The surface this nanobody covers on Thermoflavifilum RimM, a ribosome maturation factor, combines a hydrophobic patch of leucines and a tryptophan with loops bearing a histidine and several acidic residues.

Target sequence: MARLVTGYAENYYPVGKIVGVRGIRGEMVVQHTMGEDPVLDQWEVVFIELRKHSFIPYFIQSAQLPNTHELWLQLQEIQTREQALPLIHKQLYLPEEEFRARAPHSPFQLLGYEIHIQDKSSPGCLGLVEEIIEAPTQLILKTFYQQKEILIPLNEQTWVATDSRKRQLHLRLPEGLLDVYL

Starting nanobody, numbered sequentially rather than by an antibody scheme: QVQLVESGGGLVQAGGSLRLACIASGRSGIIFAVAWFRQAPGKEREFVAAIDFFIDGTYYGESVKGRFTISRDNAKNTVYLQMNRLKPEDTAVYFCAASTSLFANVRKEKGYSFWGQGTQVTVSS

Co-folded model of the target and the binder:
């Protein structure tokens, strides 16, 4: 599960979750959220959320994409398996500008977008995409409307348009969906 | 039913430019992505470029990266392929294809349900 998380100075976007360690030198296996064809050239720093809202920079020694879903990272600060093991399950992040450049094909680019409903009964911005949950045939967008958590399906039936310049998603919701949340 | 019509093909000298257009017509479901593929005589069809409308992502084959640019009209009925610094190796029939599946792999032919007839691009040396 990936989220838009705000730090003191910048919004951080999810790169992936550390799920394992390879070998004796602490190379980490990351289940990544960067989408297809992430840009790894000259990638120097990634951030690890060690504690809630505490994003600590780590310097990258090497990065590899063995397949479309895994990212193998060797970090300069992590040179042994013992050093890497406590990082399992930690989430990796990049600041917004760098994430946009390195993960141009990630659906997590949509974090922070305005949600607009193509329906006369629900004009204007409903809220921002606060979290994206991946599901087998769709994405689930989490937003808050009038301080209530709303989960919105994003799929072939609900998507109308994306305006990347205005950072807006235009959706057509199933009838009655908003009424369920009041 | 979506119908796709390519235009803009033709003969050009090496180093020149061409702009292809893919025009979608007919009533159908929402189009999530449009791609260009090409096939030279005696070769397999190869991926050239794609644009997904979901996140406005653009994708390029390695042989055209940096020289070709895919874009769309704001009206979303036309997708363009700007081809710069053309080489004789770019000579092929160029096909436009459209996907109505949100999560299809945009680089693979099987992700596209609708195809144009193709337009010939010939680059002379």

All structures and effects of substitutions here are computed, not measured. Each mutant is built on the baseline, the best binder so far, and compared with it.

## Mutant 1: positions 32 and 103

Phenylalanine 32 to asparagine with phenylalanine 103 to histidine is expected to lower affinity sharply. In the baseline, the first ring, in CDR1, lies against target Glu156 and Trp159, and the second, in CDR3, against target Gln138 and Leu139. The mutant cannot be placed reliably, so lost hydrophobic packing is only a plausible cause.

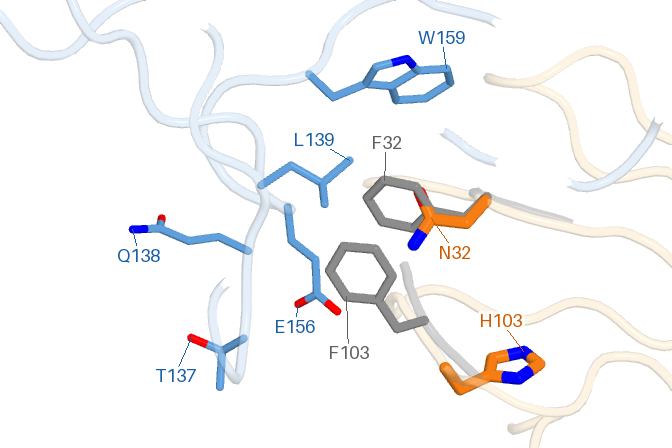
Phenylalanine 32 to asparagine and phenylalanine 103 to histidine on the earlier pose, with old side chains gray, new ones orange, and target residues, including Leu139 and Trp159, blue. Dashes in these pictures mark polar contacts in a single prediction; some don't hold up in repeat predictions, and the text doesn't count them.

## Mutant 2: positions 57 and 103

Glycine 57 to arginine with phenylalanine 103 to arginine moves predicted affinity up. Where glycine had no stable contact, Arg57 in CDR2 meets target Pro104 and hydrogen-bonds to Gln109 and the Arg100 backbone, despite the nearby positive charge. Binder Arg103 still touches target Leu139, adding a salt bridge to Glu134 and a hydrogen bond to the Ala135 backbone.

Either arginine could explain the gain, which comes although binder Arg107 loses its salt bridge to target Asp37. Both enter the baseline.

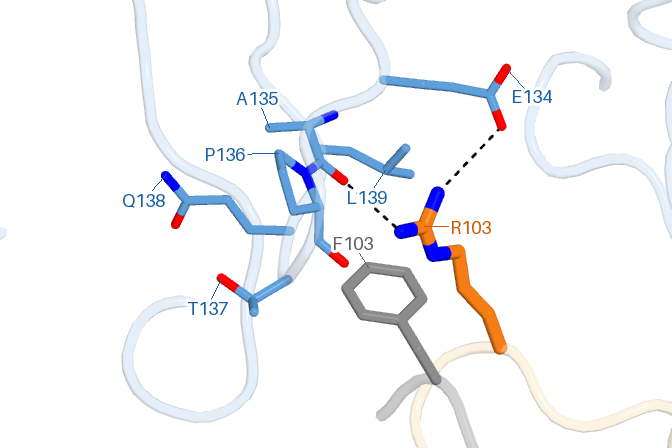
Phenylalanine 103 to arginine beside target Glu134, Ala135 and Leu139.

## Mutant 3: position 56

The predicted effect of aspartate 56 to lysine is strongly detrimental. Binder Asp56 sits near target Asp163, so reversing its charge looks attractive, but it also hydrogen-bonds to target Ser164. A long lysine probably cannot reproduce that geometry, though there is no dependable pose to check.

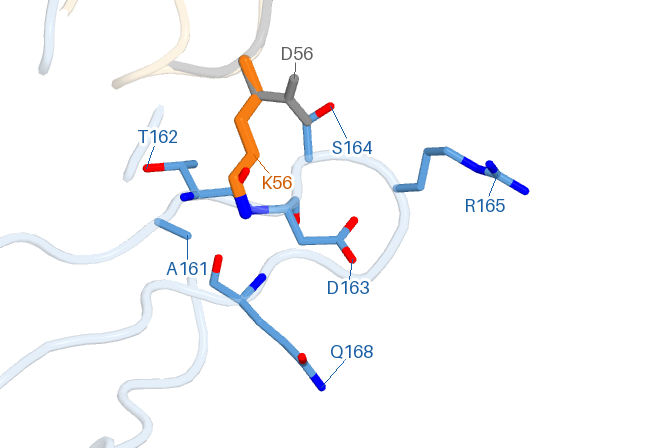
Aspartate 56 to lysine on the earlier pose, near target Asp163 and Ser164.

## Mutant 4: position 55

Isoleucine 55 to leucine improves modelled binding. This CDR2 residue keeps its contact with target Leu110 and now reaches His105 too, suggesting that branching farther from the backbone fits better. Leu55 is carried forward.

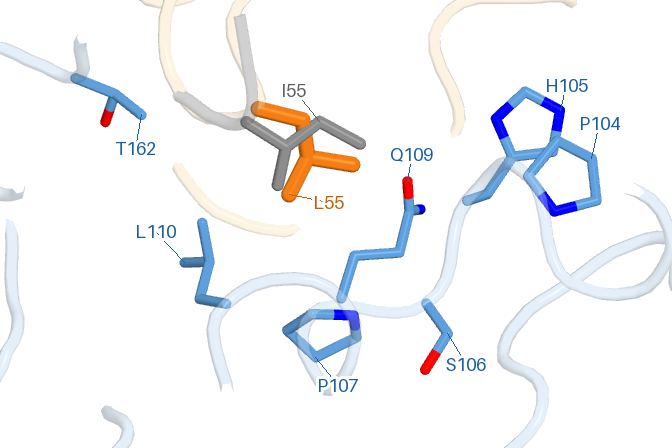
Isoleucine 55 to leucine beside target His105 and Leu110.

## Mutant 5: positions 53 and 55

With phenylalanine 53 to tryptophan and leucine 55 to alanine, predicted binding is severely impaired. Binder Phe53 normally rests on target Trp159, and binder Leu55 on target His105 and Leu110. No convincing complex emerges; the indole may crowd its site, or alanine may leave a gap.

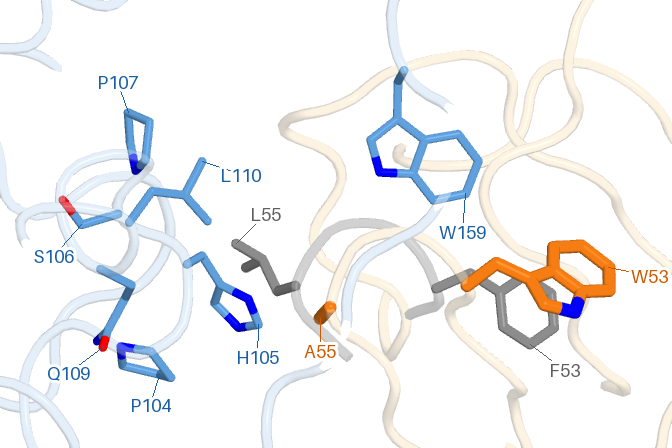
Phenylalanine 53 to tryptophan and leucine 55 to alanine, with target His105, Leu110 and Trp159.

## Mutant 6: positions 32, 54 and 100

Phenylalanine 32 to methionine, phenylalanine 54 to glycine and threonine 100 to serine greatly weaken the computed association. Binder Phe54 nestles among target Leu110, Leu139, Leu154 and Trp159, whereas binder Thr100 only grazes target Glu156. Emptying that hydrophobic site looks costly, but the binder's Phe32 ring goes too, and the mutant's pose is uncertain.

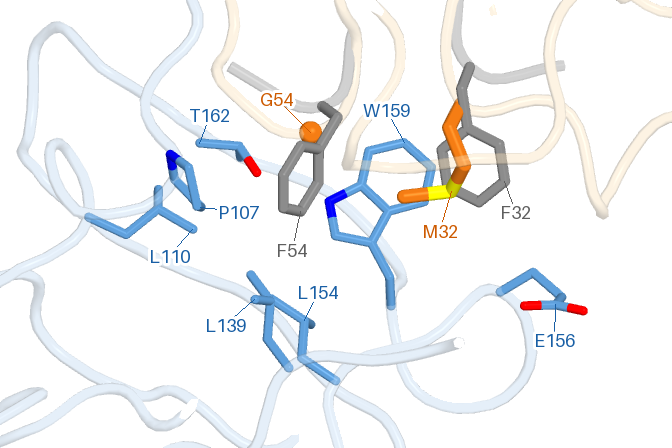
Phenylalanine 54 to glycine and phenylalanine 32 to methionine, with target Leu110, Leu154 and Trp159.

## Mutant 7: positions 56, 57 and 105

Aspartate 56 to lysine, arginine 57 to serine and asparagine 105 to arginine are expected to lower affinity substantially. Both CDR2 positions lose their hydrogen bonds to the target. In CDR3, Arg105 still touches target Glu36 but lacks the asparagine's bonds to Glu36 and Asp37. New contacts elsewhere apparently cannot compensate.

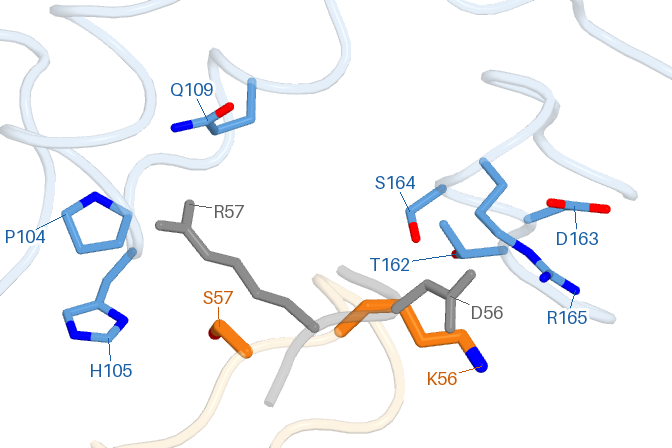
Aspartate 56 to lysine and arginine 57 to serine, near target Pro104, Gln109 and Ser164.

## Mutant 8: positions 34, 57 and 102

Valine 34 to threonine, arginine 57 to isoleucine and leucine 102 to isoleucine send predicted affinity far down. Binder Ile57 merely brushes target Pro104 and Gln109, without arginine's hydrogen bonds. That is a likely cost, though binder residue 102 also shifts from target Asn155 to Gln138. Binder residue 34 has no consistent contact in either form.

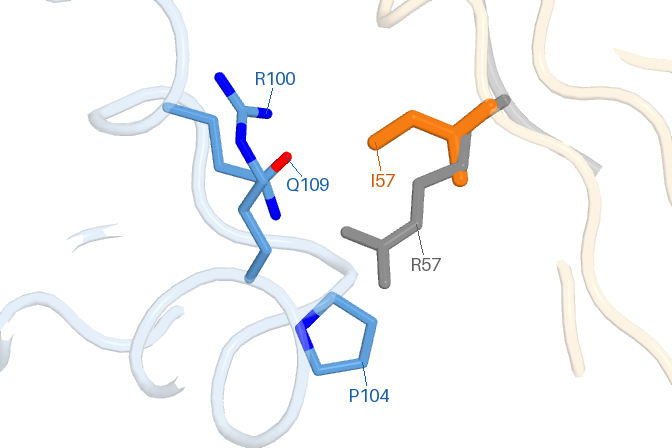
Arginine 57 to isoleucine beside target Arg100, Pro104 and Gln109.

## Mutant 9: position 107

The computed effect of arginine 107 to tyrosine is essentially neutral. Either side chain lies against target His105, and an added contact between that histidine and binder Val106 brings no clear benefit. The baseline keeps arginine.

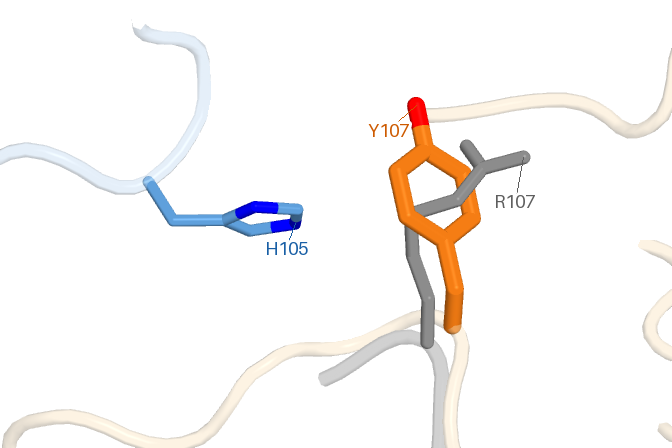
Arginine 107 to tyrosine beside target His105.

## Mutant 10: position 53

Phenylalanine 53 to isoleucine reduces predicted binding. Both residues contact target Trp159, but a flat aromatic ring probably matches the indole better than a smaller, branched chain.

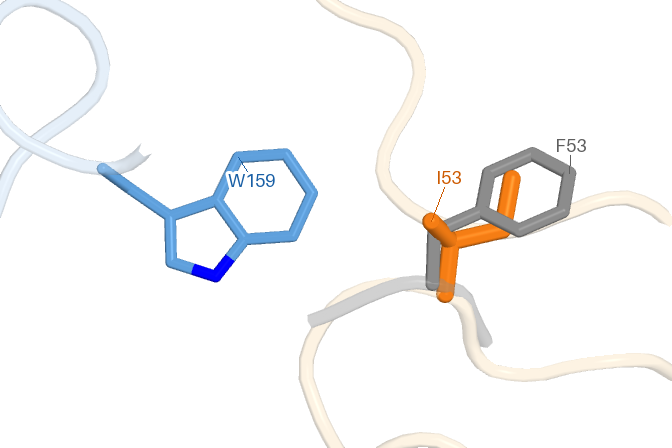
Phenylalanine 53 to isoleucine beside target Trp159.

## Mutant 11: positions 53, 56 and 57

With phenylalanine 53 to methionine, aspartate 56 to glutamine and arginine 57 to leucine, modelled binding is badly impaired. CDR2 gives up a ring against target Trp159 and two side chains that hydrogen-bond to the target. Without a trustworthy pose or separate tests, the blame cannot be divided.

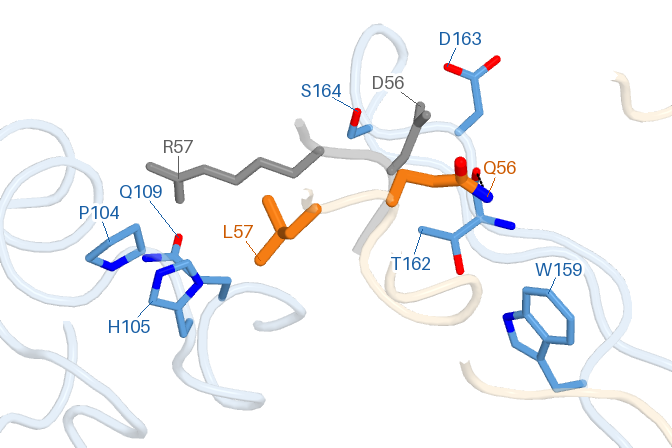
Aspartate 56 to glutamine and arginine 57 to leucine, near target Gln109 and Ser164.

## Mutant 12: positions 54, 104 and 107

Phenylalanine 54 to leucine, alanine 104 to valine and arginine 107 to tyrosine strengthen the predicted association. Binder Leu54 loses target Leu139 but retains Leu110, Leu154, Trp159 and its backbone hydrogen bond to Thr162. CDR3 gathers around target His105: Val104 skims it, Tyr107 lies against it, and Val106 gains packing and a backbone hydrogen bond.

The tyrosine was neutral alone, so the gain presumably needs one or both of the other substitutions. All three join the baseline.

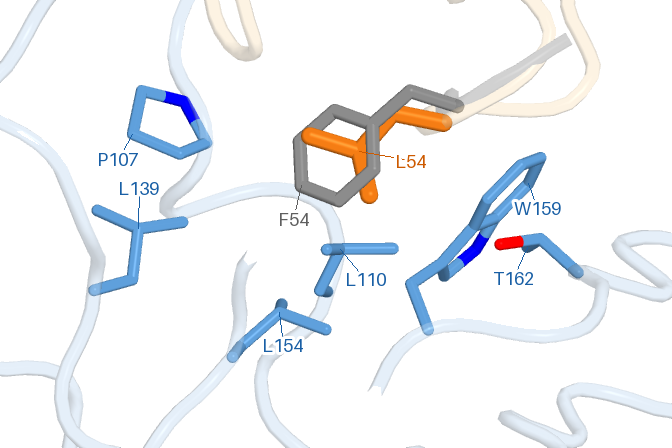
Phenylalanine 54 to leucine among target Leu110, Leu139, Leu154 and Trp159.

## Mutant 13: position 59

Tyrosine 59 to tryptophan is expected to lower affinity. Packing against target Pro104 and His105 survives, but the hydrogen bond to the Pro104 backbone goes, as does binder Val106's bond to target His105. The tyrosine hydroxyl may matter more here than extra ring area.

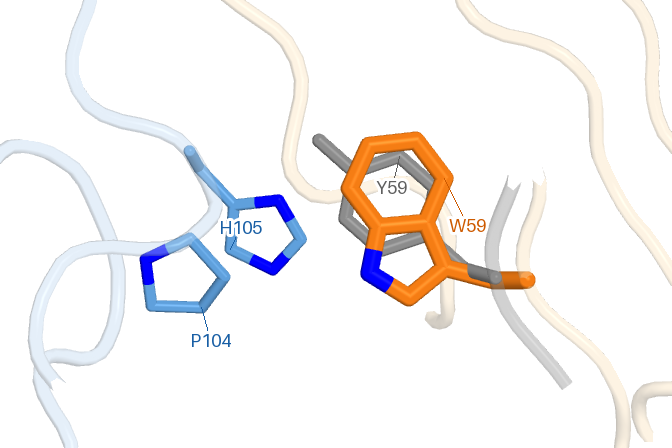
Tyrosine 59 to tryptophan beside target Pro104 and His105.

## Mutant 14: positions 30, 55 and 107

Isoleucine 30 to asparagine, leucine 55 to isoleucine and tyrosine 107 to phenylalanine bring predicted affinity down steeply. Binder Asn30 adds hydrogen bonds to the target backbone at Glu156 and Trp159, and binder Phe107 stays on target His105. Binder Ile55, however, loses target His105 and Gln109. This agrees with the earlier preference for leucine, although the other substitutions may contribute.

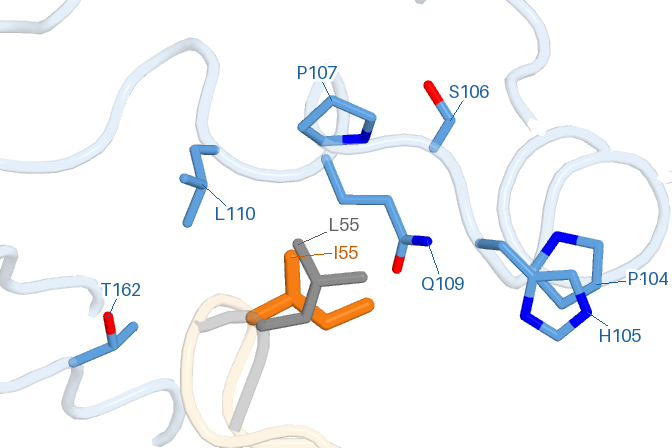
Leucine 55 to isoleucine beside target His105, Gln109 and Leu110.

## Mutant 15: position 108

The modelled effect of lysine 108 to arginine is about neutral. Both form a salt bridge from CDR3 to target Asp37, so either positive group seems to serve. Lysine stays.

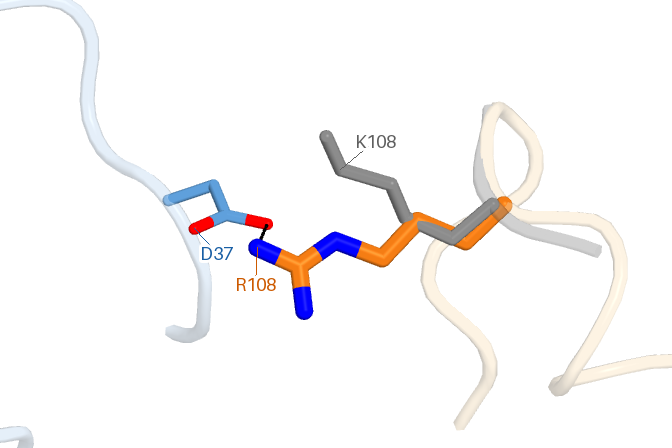
Lysine 108 to arginine beside target Asp37.

## Mutant 16: position 56

Aspartate 56 to serine greatly reduces predicted binding. Serine preserves most contacts with target Thr162 and Ser164 and removes the like charge near Asp163, but loses the hydrogen bond to the Ser164 backbone. Together with the lysine and glutamine mutants, this suggests that the site favors a short, precisely placed carboxylate.

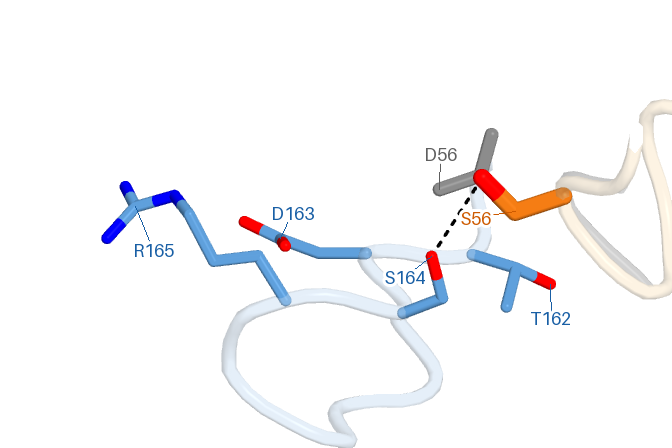
Aspartate 56 to serine beside target Thr162, Asp163 and Ser164.

## Mutant 17: positions 32, 54 and 57

With phenylalanine 32 to tyrosine, leucine 54 to phenylalanine and arginine 57 to glycine, computed binding is impaired. Binder Tyr32 keeps the same partners and Phe54 regains target Leu139, but glycine forfeits all the arginine's contacts. Binder Ile30 also leaves target Glu156 and Trp159. These losses plausibly outweigh new contacts from binder Leu102 to target Asn155 and Glu156.

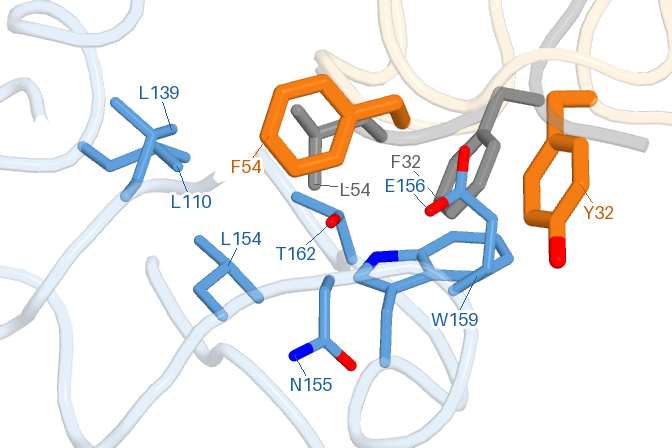
Leucine 54 to phenylalanine and phenylalanine 32 to tyrosine, with target Leu139, Glu156 and Trp159.

## What the predictions favor

The best design is mutant 12, predicted to bind far better than the starting nanobody, with a confidently modelled interface. It carries Leu54, Leu55, Arg57, Arg103, Val104 and Tyr107.

Final sequence: QVQLVESGGGLVQAGGSLRLACIASGRSGIIFAVAWFRQAPGKEREFVAAIDFLLDRTYYGESVKGRFTISRDNAKNTVYLQMNRLKPEDTAVYFCAASTSLRVNVYKEKGYSFWGQGTQVTVSS

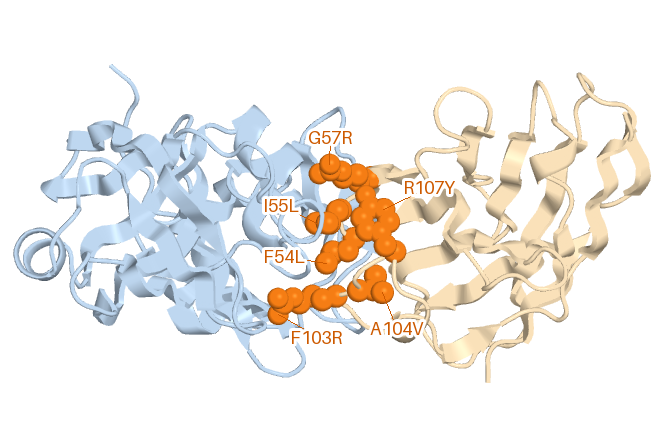
The final complex, with the target pale blue, the binder pale orange and the substituted side chains as orange spheres.

The predictions favor a hydrophobic cover for target Trp159 and the nearby leucines, supplied by binder Ile30, Phe32, Phe53, Leu54 and Leu55. Single substitutions support phenylalanine at 53 and leucine at 55. Beside this patch, CDR2 does best with specific hydrogen bonds: Asp56 to target Ser164, Tyr59 to the target Pro104 backbone and, judging only from combined substitutions, Arg57 to target Arg100 and Gln109.

In CDR3, the favored design surrounds target His105 and offers positive side chains at 103 and 108 to target Glu134 and Asp37, respectively. The predictions argue against isoleucine at 53 or 55, tryptophan at 59, stripping side chains from the hydrophobic patch, and replacing binder Asp56 merely because another acid lies nearby.